The target is a bacterial transcription regulator PadR N-terminal domain-containing protein.

Target sequence: MLPIERLQKSNTIENLWIYILALLKKRKIYAWEIPAVIEQELGFKPGKITPYRVLYRLEKVGFVKSEIKERRRIYQITEKGQKELKKAKKFYQVVIKWLEN

Starting binder sequence: NLSEEILRAIEKALDQIDELIEANEGSEDKEMRENINDLWLVGIFVYNDELEPKDGIKKARKILKKSEDSPEITRLVKELIEILERAV

All structures and binding outcomes described here are computed predictions, untested by experiment.

## Design 1: position 7

Isoleucine in place of the binder's Leu7 is predicted to leave binding about the same. This first-helix leucine only grazes the target's Arg73, and isoleucine makes no lasting contact, so little is at stake. The starting design remains the reference, the best so far, on which each new design is built.

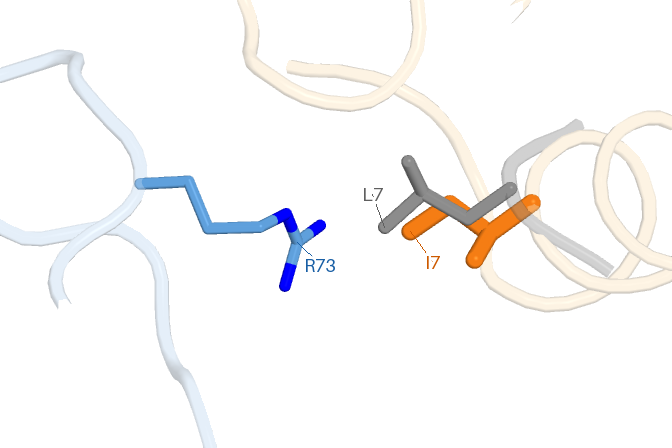
Isoleucine (orange) in place of Leu7 (gray), with the target's Arg73 (blue). These views use one predicted model apiece and draw its polar contacts as dashes; a bond that most other predictions lack is treated as absent in the text.

## Design 2: positions 40 and 45

Carrying isoleucine in place of Trp40 and tryptophan in place of Phe45, the binder is expected to attach far less firmly. In the reference, these second-helix residues both lie against the target's Tyr52, and Trp40 also covers Ile49, Arg53 and Tyr56. No reliable bound structure emerges for the variant, so neither substitution can be singled out, and both are dropped.

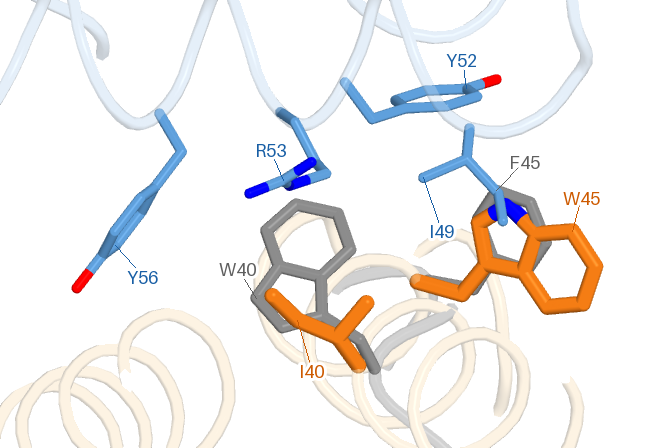
Isoleucine in place of Trp40 and tryptophan in place of Phe45, with the target's Ile49, Tyr52, Arg53 and Tyr56.

## Design 3: position 1

Introduced into the binder, histidine in place of Asn1 is a neutral change for predicted binding. The terminal asparagine has no stable contact, and histidine merely brushes the target's Arg71. The reference stands.

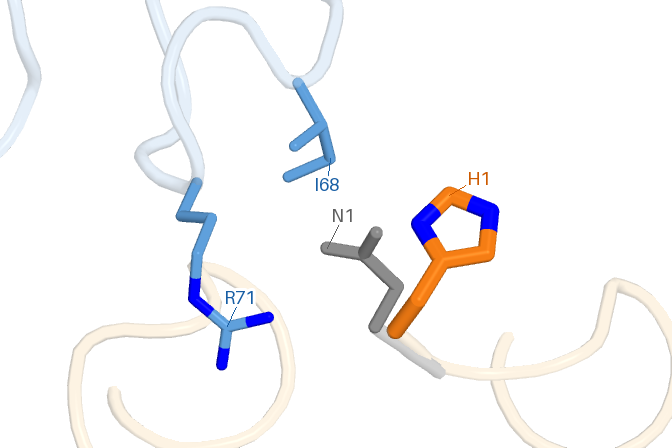
Histidine in place of Asn1, with the target's Ile68 and Arg71.

## Design 4: positions 11 and 40

For arginine in place of Glu11 and phenylalanine in place of Trp40, the computed change in binding is an increase. Position 11, in the first helix, keeps its backbone hydrogen bond to the target's Tyr56, and phenylalanine touches the same four residues as tryptophan. The binder's Asn48 even loses a hydrogen bond to the target's Arg73, so the contacts do not explain the gain. The smaller ring may fit better, but neither substitution is tested alone. Both enter the new reference.

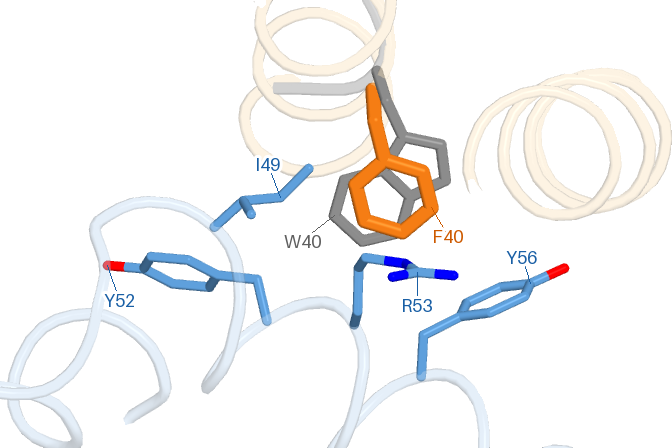
Phenylalanine in place of Trp40, with the target's Ile49, Tyr52, Arg53 and Tyr56.

## Design 5: positions 25 and 44

If the binder takes on tyrosine in place of both Glu25 and Ile44, its predicted engagement is impaired. Loop position 25 gives up its salt bridge to the target's Arg53. In the second helix, Tyr44 preserves isoleucine's packing against the target's Tyr52 and Tyr56 and adds a hydrogen bond to Tyr75. The lost charge or the added bulk could be responsible, and neither tyrosine is kept.

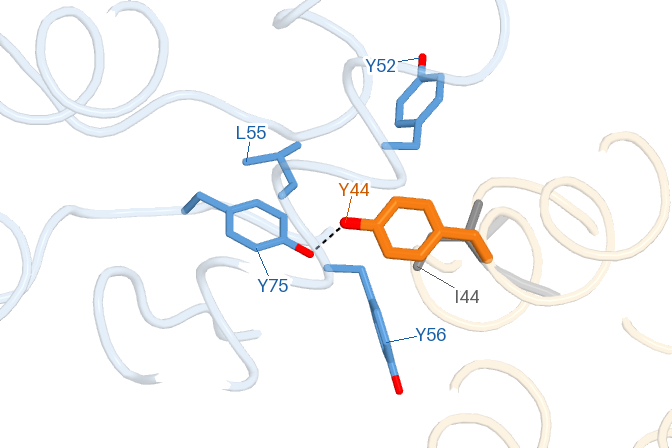
Tyrosine in place of Ile44, with the target's Tyr52, Leu55, Tyr56 and Tyr75.

## Design 6: positions 40 and 49

With glutamate in place of Phe40 and lysine in place of Asp49, modelled binding worsens greatly. Glu40 trades the ring's broad packing for salt bridges to the target's Arg53 and Arg57, while the binder's Asp18, Ile21 and Glu22 each lose a contact with those arginines. Lys49, in the loop after the second helix, rests against the target's Ile68 and Arg71 but lacks aspartate's backbone hydrogen bond to Arg72. Charge pairing seems a poor replacement for aromatic packing, although the lysine may share the blame. Both are discarded.

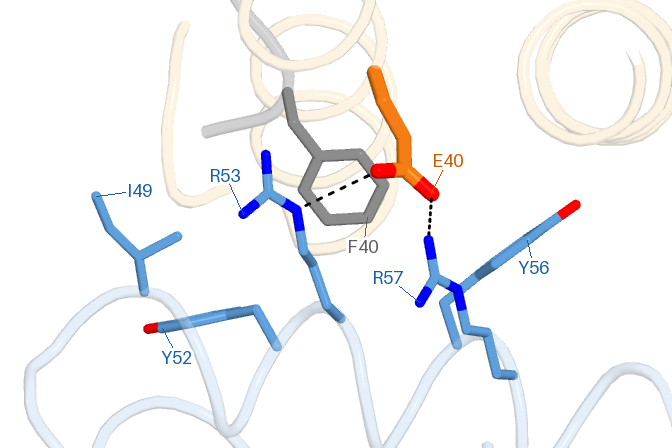
Glutamate in place of Phe40, with the target's Ile49, Tyr52, Arg53, Tyr56 and Arg57.

## Design 7: position 7

Carrying glutamate in place of Leu7, the binder is predicted to attach about as firmly. A glancing contact with the target's Arg73 becomes a salt bridge, but at the rim of an interface, water can offset much of such a pair's value. Leucine stays.

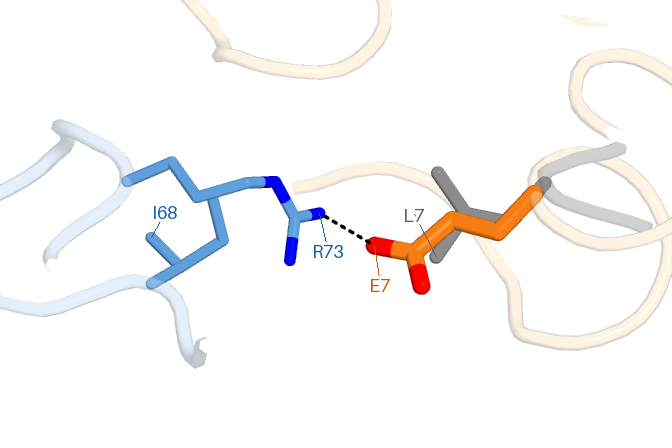
Glutamate in place of Leu7, with the target's Ile68 and Arg73.

## Design 8: position 57

Valine in place of the binder's Ile57 is neutral for computed binding. Neither residue contacts the target from this third-helix position, and the reference is unchanged.

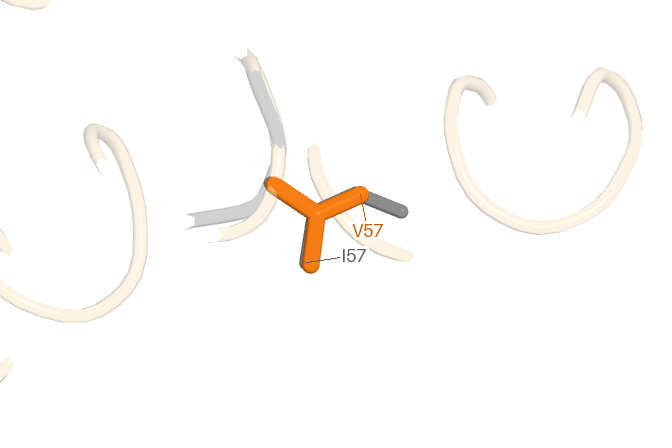
Valine in place of Ile57, with no target residue near enough to draw.

## Design 9: positions 11 and 38

For leucine in place of Arg11 and asparagine in place of Asp38, no clear change in binding is predicted. Leu11 lies against the target's Tyr56 instead of forming a backbone hydrogen bond, and position 38, in the second helix, loses a marginal contact with the target's Lys48. Neither original charge appears essential, though the reference retains both.

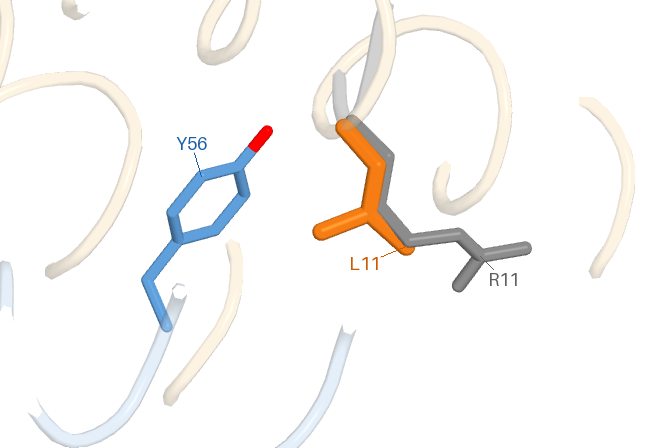
Leucine in place of Arg11, with the target's Tyr56.

## Design 10: positions 22 and 40

If the binder takes on aspartate in place of Glu22 and isoleucine in place of Phe40, its engagement is expected to weaken. Asp22, in the first helix, keeps the salt bridge to the target's Arg57 and adds one to Arg53. Ile40, however, touches only Arg53, leaving Ile49, Tyr52 and Tyr56. The substitutions are not separated, but a branched aliphatic side chain plausibly cannot span this surface as a ring does. Neither is adopted.

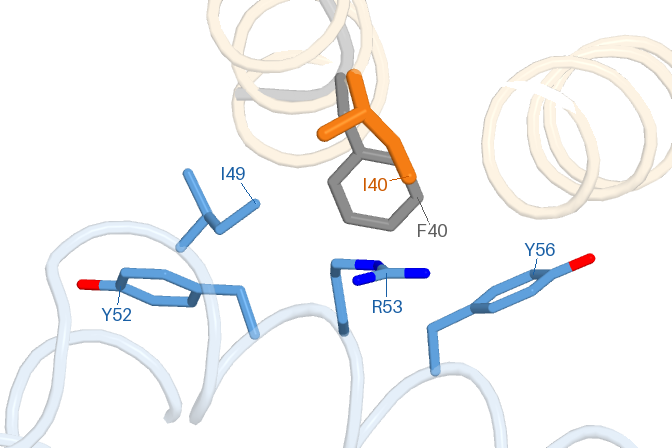
Isoleucine in place of Phe40, with the target's Ile49, Tyr52, Arg53 and Tyr56.

## Design 11: positions 18 and 44

With glutamate in place of Asp18 and alanine in place of Ile44, predicted binding holds. The longer acid still reaches from the first helix to the target's Arg53 and Arg57, while alanine keeps contact with Tyr52 and loses Tyr56. In this pairing, acid length at 18 and bulk at 44 seem to matter little. The reference stands.

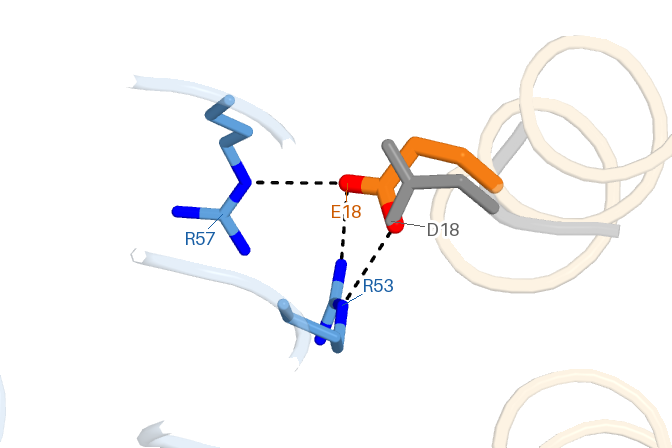
Glutamate in place of Asp18, with the target's Arg53 and Arg57.

## Design 12: position 21

Carrying phenylalanine in place of Ile21, the binder is predicted to attach less firmly. Both side chains lie against the target's Arg53 from the first helix, but with the ring present, the binder's Glu25 loses its salt bridge to that arginine and Phe40 loses the target's Tyr52. The extra bulk may disturb neighbouring packing, so isoleucine stays.

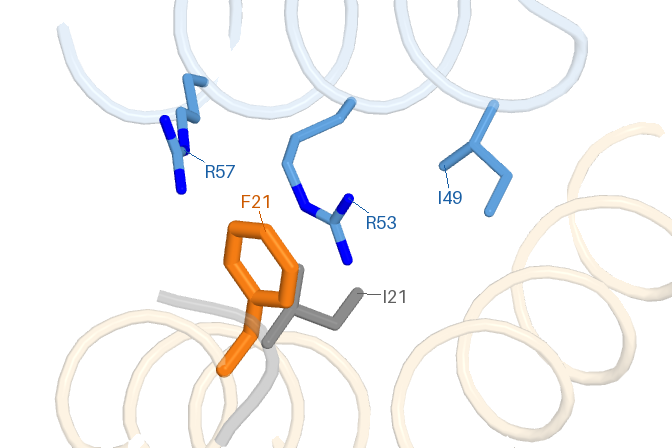
Phenylalanine in place of Ile21, with the target's Ile49, Arg53 and Arg57.

## Design 13: position 40

Asparagine in place of the binder's Phe40 is a severe setback for predicted binding. The model finds no dependable bound arrangement, so new contacts cannot be described. This single substitution isolates the importance of position 40: a small polar amide presumably cannot cover the nonpolar surface that the ring buries. Phenylalanine is retained.

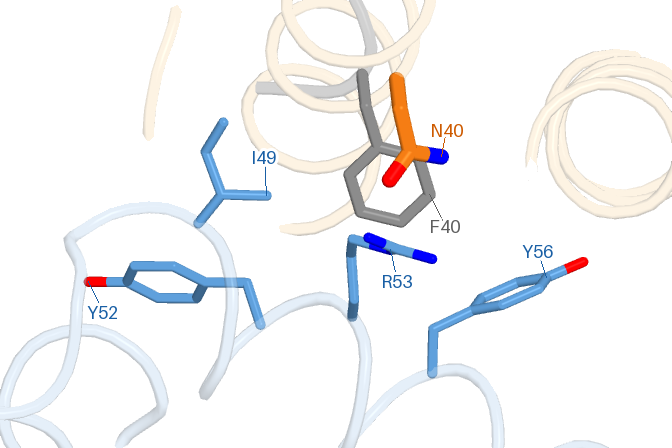
Asparagine in place of Phe40, with the target's Ile49, Tyr52, Arg53 and Tyr56.

## Design 14: position 25

For asparagine in place of Glu25, computed binding shows little change. The salt bridge to the target's Arg53 disappears, but the binder's Glu22 forms one instead. The charge at 25 thus seems dispensable, suggesting that its loss alone does not explain design 5. The reference keeps glutamate.

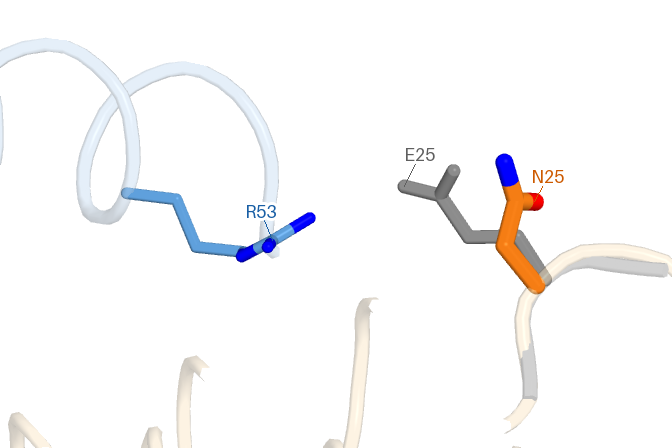
Asparagine in place of Glu25, with the target's Arg53.

## Design 15: position 14

If the binder takes on isoleucine in place of Leu14, its predicted engagement is preserved. Either isomer sits against the target's Tyr56 from the first helix. The binder's Phe40 loses the target's Ile49 and Tyr56, while Ile21 picks up Ile49, perhaps in partial compensation. Leucine remains.

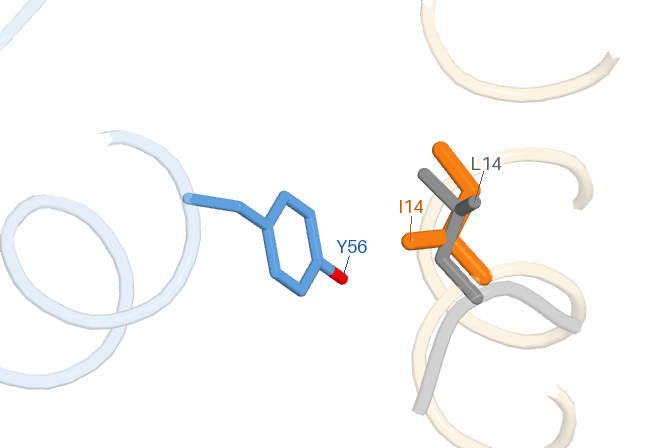
Isoleucine in place of Leu14, with the target's Tyr56.

## Design 16: position 49

With glycine in place of the binder's Asp49, modelled binding improves. The loop gives up side-chain packing against the target's Arg71 but keeps its backbone hydrogen bond to Arg72. No new contact accounts for the gain; glycine's conformational freedom may let the loop settle more easily against the target's strand. This design becomes the reference.

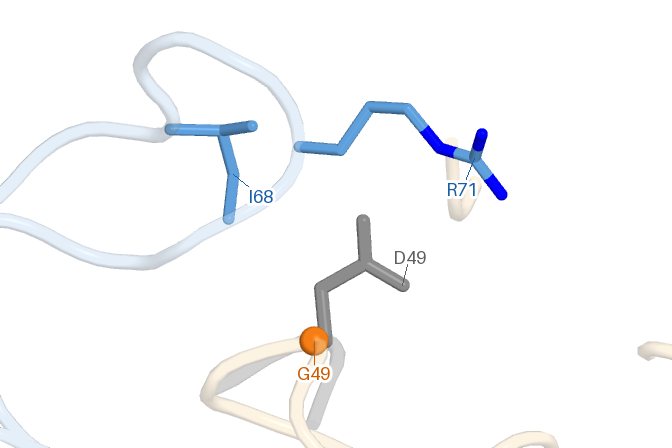
Glycine in place of Asp49, with the target's Ile68 and Arg71.

## Design 17: positions 15 and 48

Carrying serine in place of Asp15 and arginine in place of Asn48, the binder is expected to attach far less firmly. Ser15, in the first helix, still contacts the target's Tyr56, but the salt bridge to Lys60 becomes a hydrogen bond. At the end of the second helix, Arg48 engages the target's Tyr52 and loses asparagine's backbone pairing with Arg73. The binder's Gly49 and Glu50 also release the target's Arg72 and Trp32. Disruption of this loop is a plausible cause, though serine may contribute. Both substitutions are dropped.

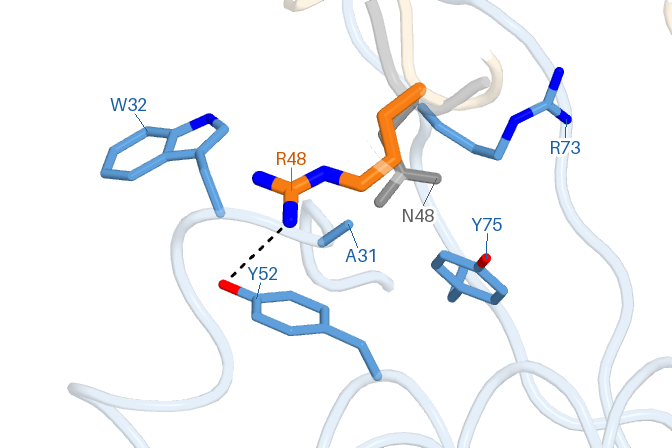
Arginine in place of Asn48, with the target's Ala31, Trp32, Tyr52, Arg73 and Tyr75.

## Design 18: position 32

Leucine in place of the binder's Met32 is neutral for predicted binding. This second-helix position makes no lasting target contact with either residue, and the reference stands.

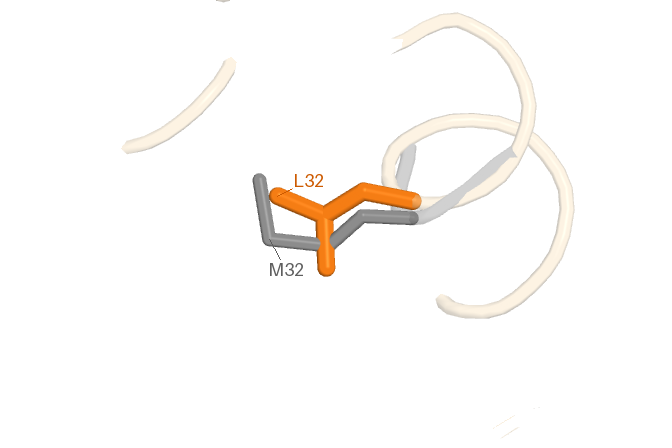
Leucine in place of Met32, with no target residue near enough to draw.

## Design 19: position 7

For tyrosine in place of Leu7, computed binding is essentially unchanged. The ring rests on the target's Ile68, where leucine only skirted Arg73. As with isoleucine and glutamate, this peripheral position appears to matter little, and leucine is kept.

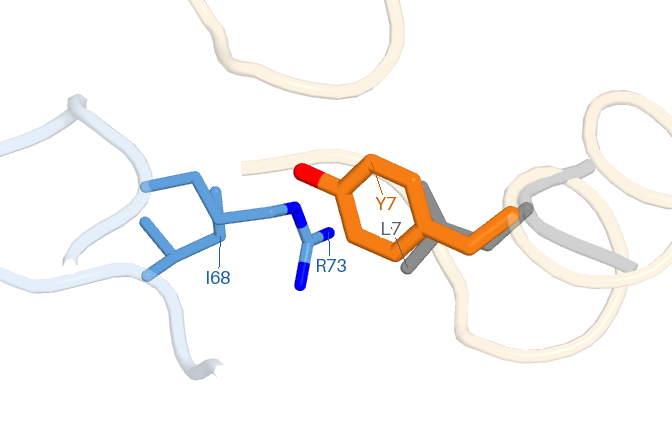
Tyrosine in place of Leu7, with the target's Ile68 and Arg73.

## The final design and the target's preferences

The best binder is design 16, with arginine in place of Glu11, phenylalanine in place of Trp40 and glycine in place of Asp49. Its interface is modelled with confidence, and its predicted binding is far better than that of the starting design.

Final binder sequence: NLSEEILRAIRKALDQIDELIEANEGSEDKEMRENINDLFLVGIFVYNGELEPKDGIKKARKILKKSEDSPEITRLVKELIEILERAV

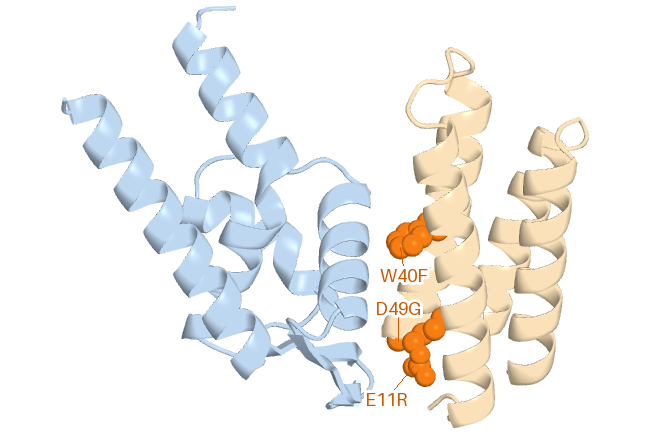
The final complex, with the target in pale blue, the binder in pale orange and the side chains that differ from the start as orange spheres.

The predictions favor an aromatic residue at binder position 40, phenylalanine in the best design, covering the target's Ile49, Tyr52, Arg53 and Tyr56. Around it, the binder's Leu14, Ile21, Leu41, Ile44 and Phe45 supply nonpolar packing. Acids at 15, 18 and 22 complement the target's Lys60, Arg53 and Arg57. At the other end of the interface, binder residues 47 to 50 form hydrogen bonds with the target's Arg73, Arg72 and Trp32, largely through backbone atoms, with asparagine at 48 and glycine at 49 the favored combination.

The predictions disfavor polar or aliphatic replacements for the ring at 40, a bulky ring at 21 and, less certainly, tyrosine at 44 or arginine at 48. Substitutions at peripheral or non-contacting positions such as 1, 7, 32 and 57 bring no clear predicted gain, even when they add a contact.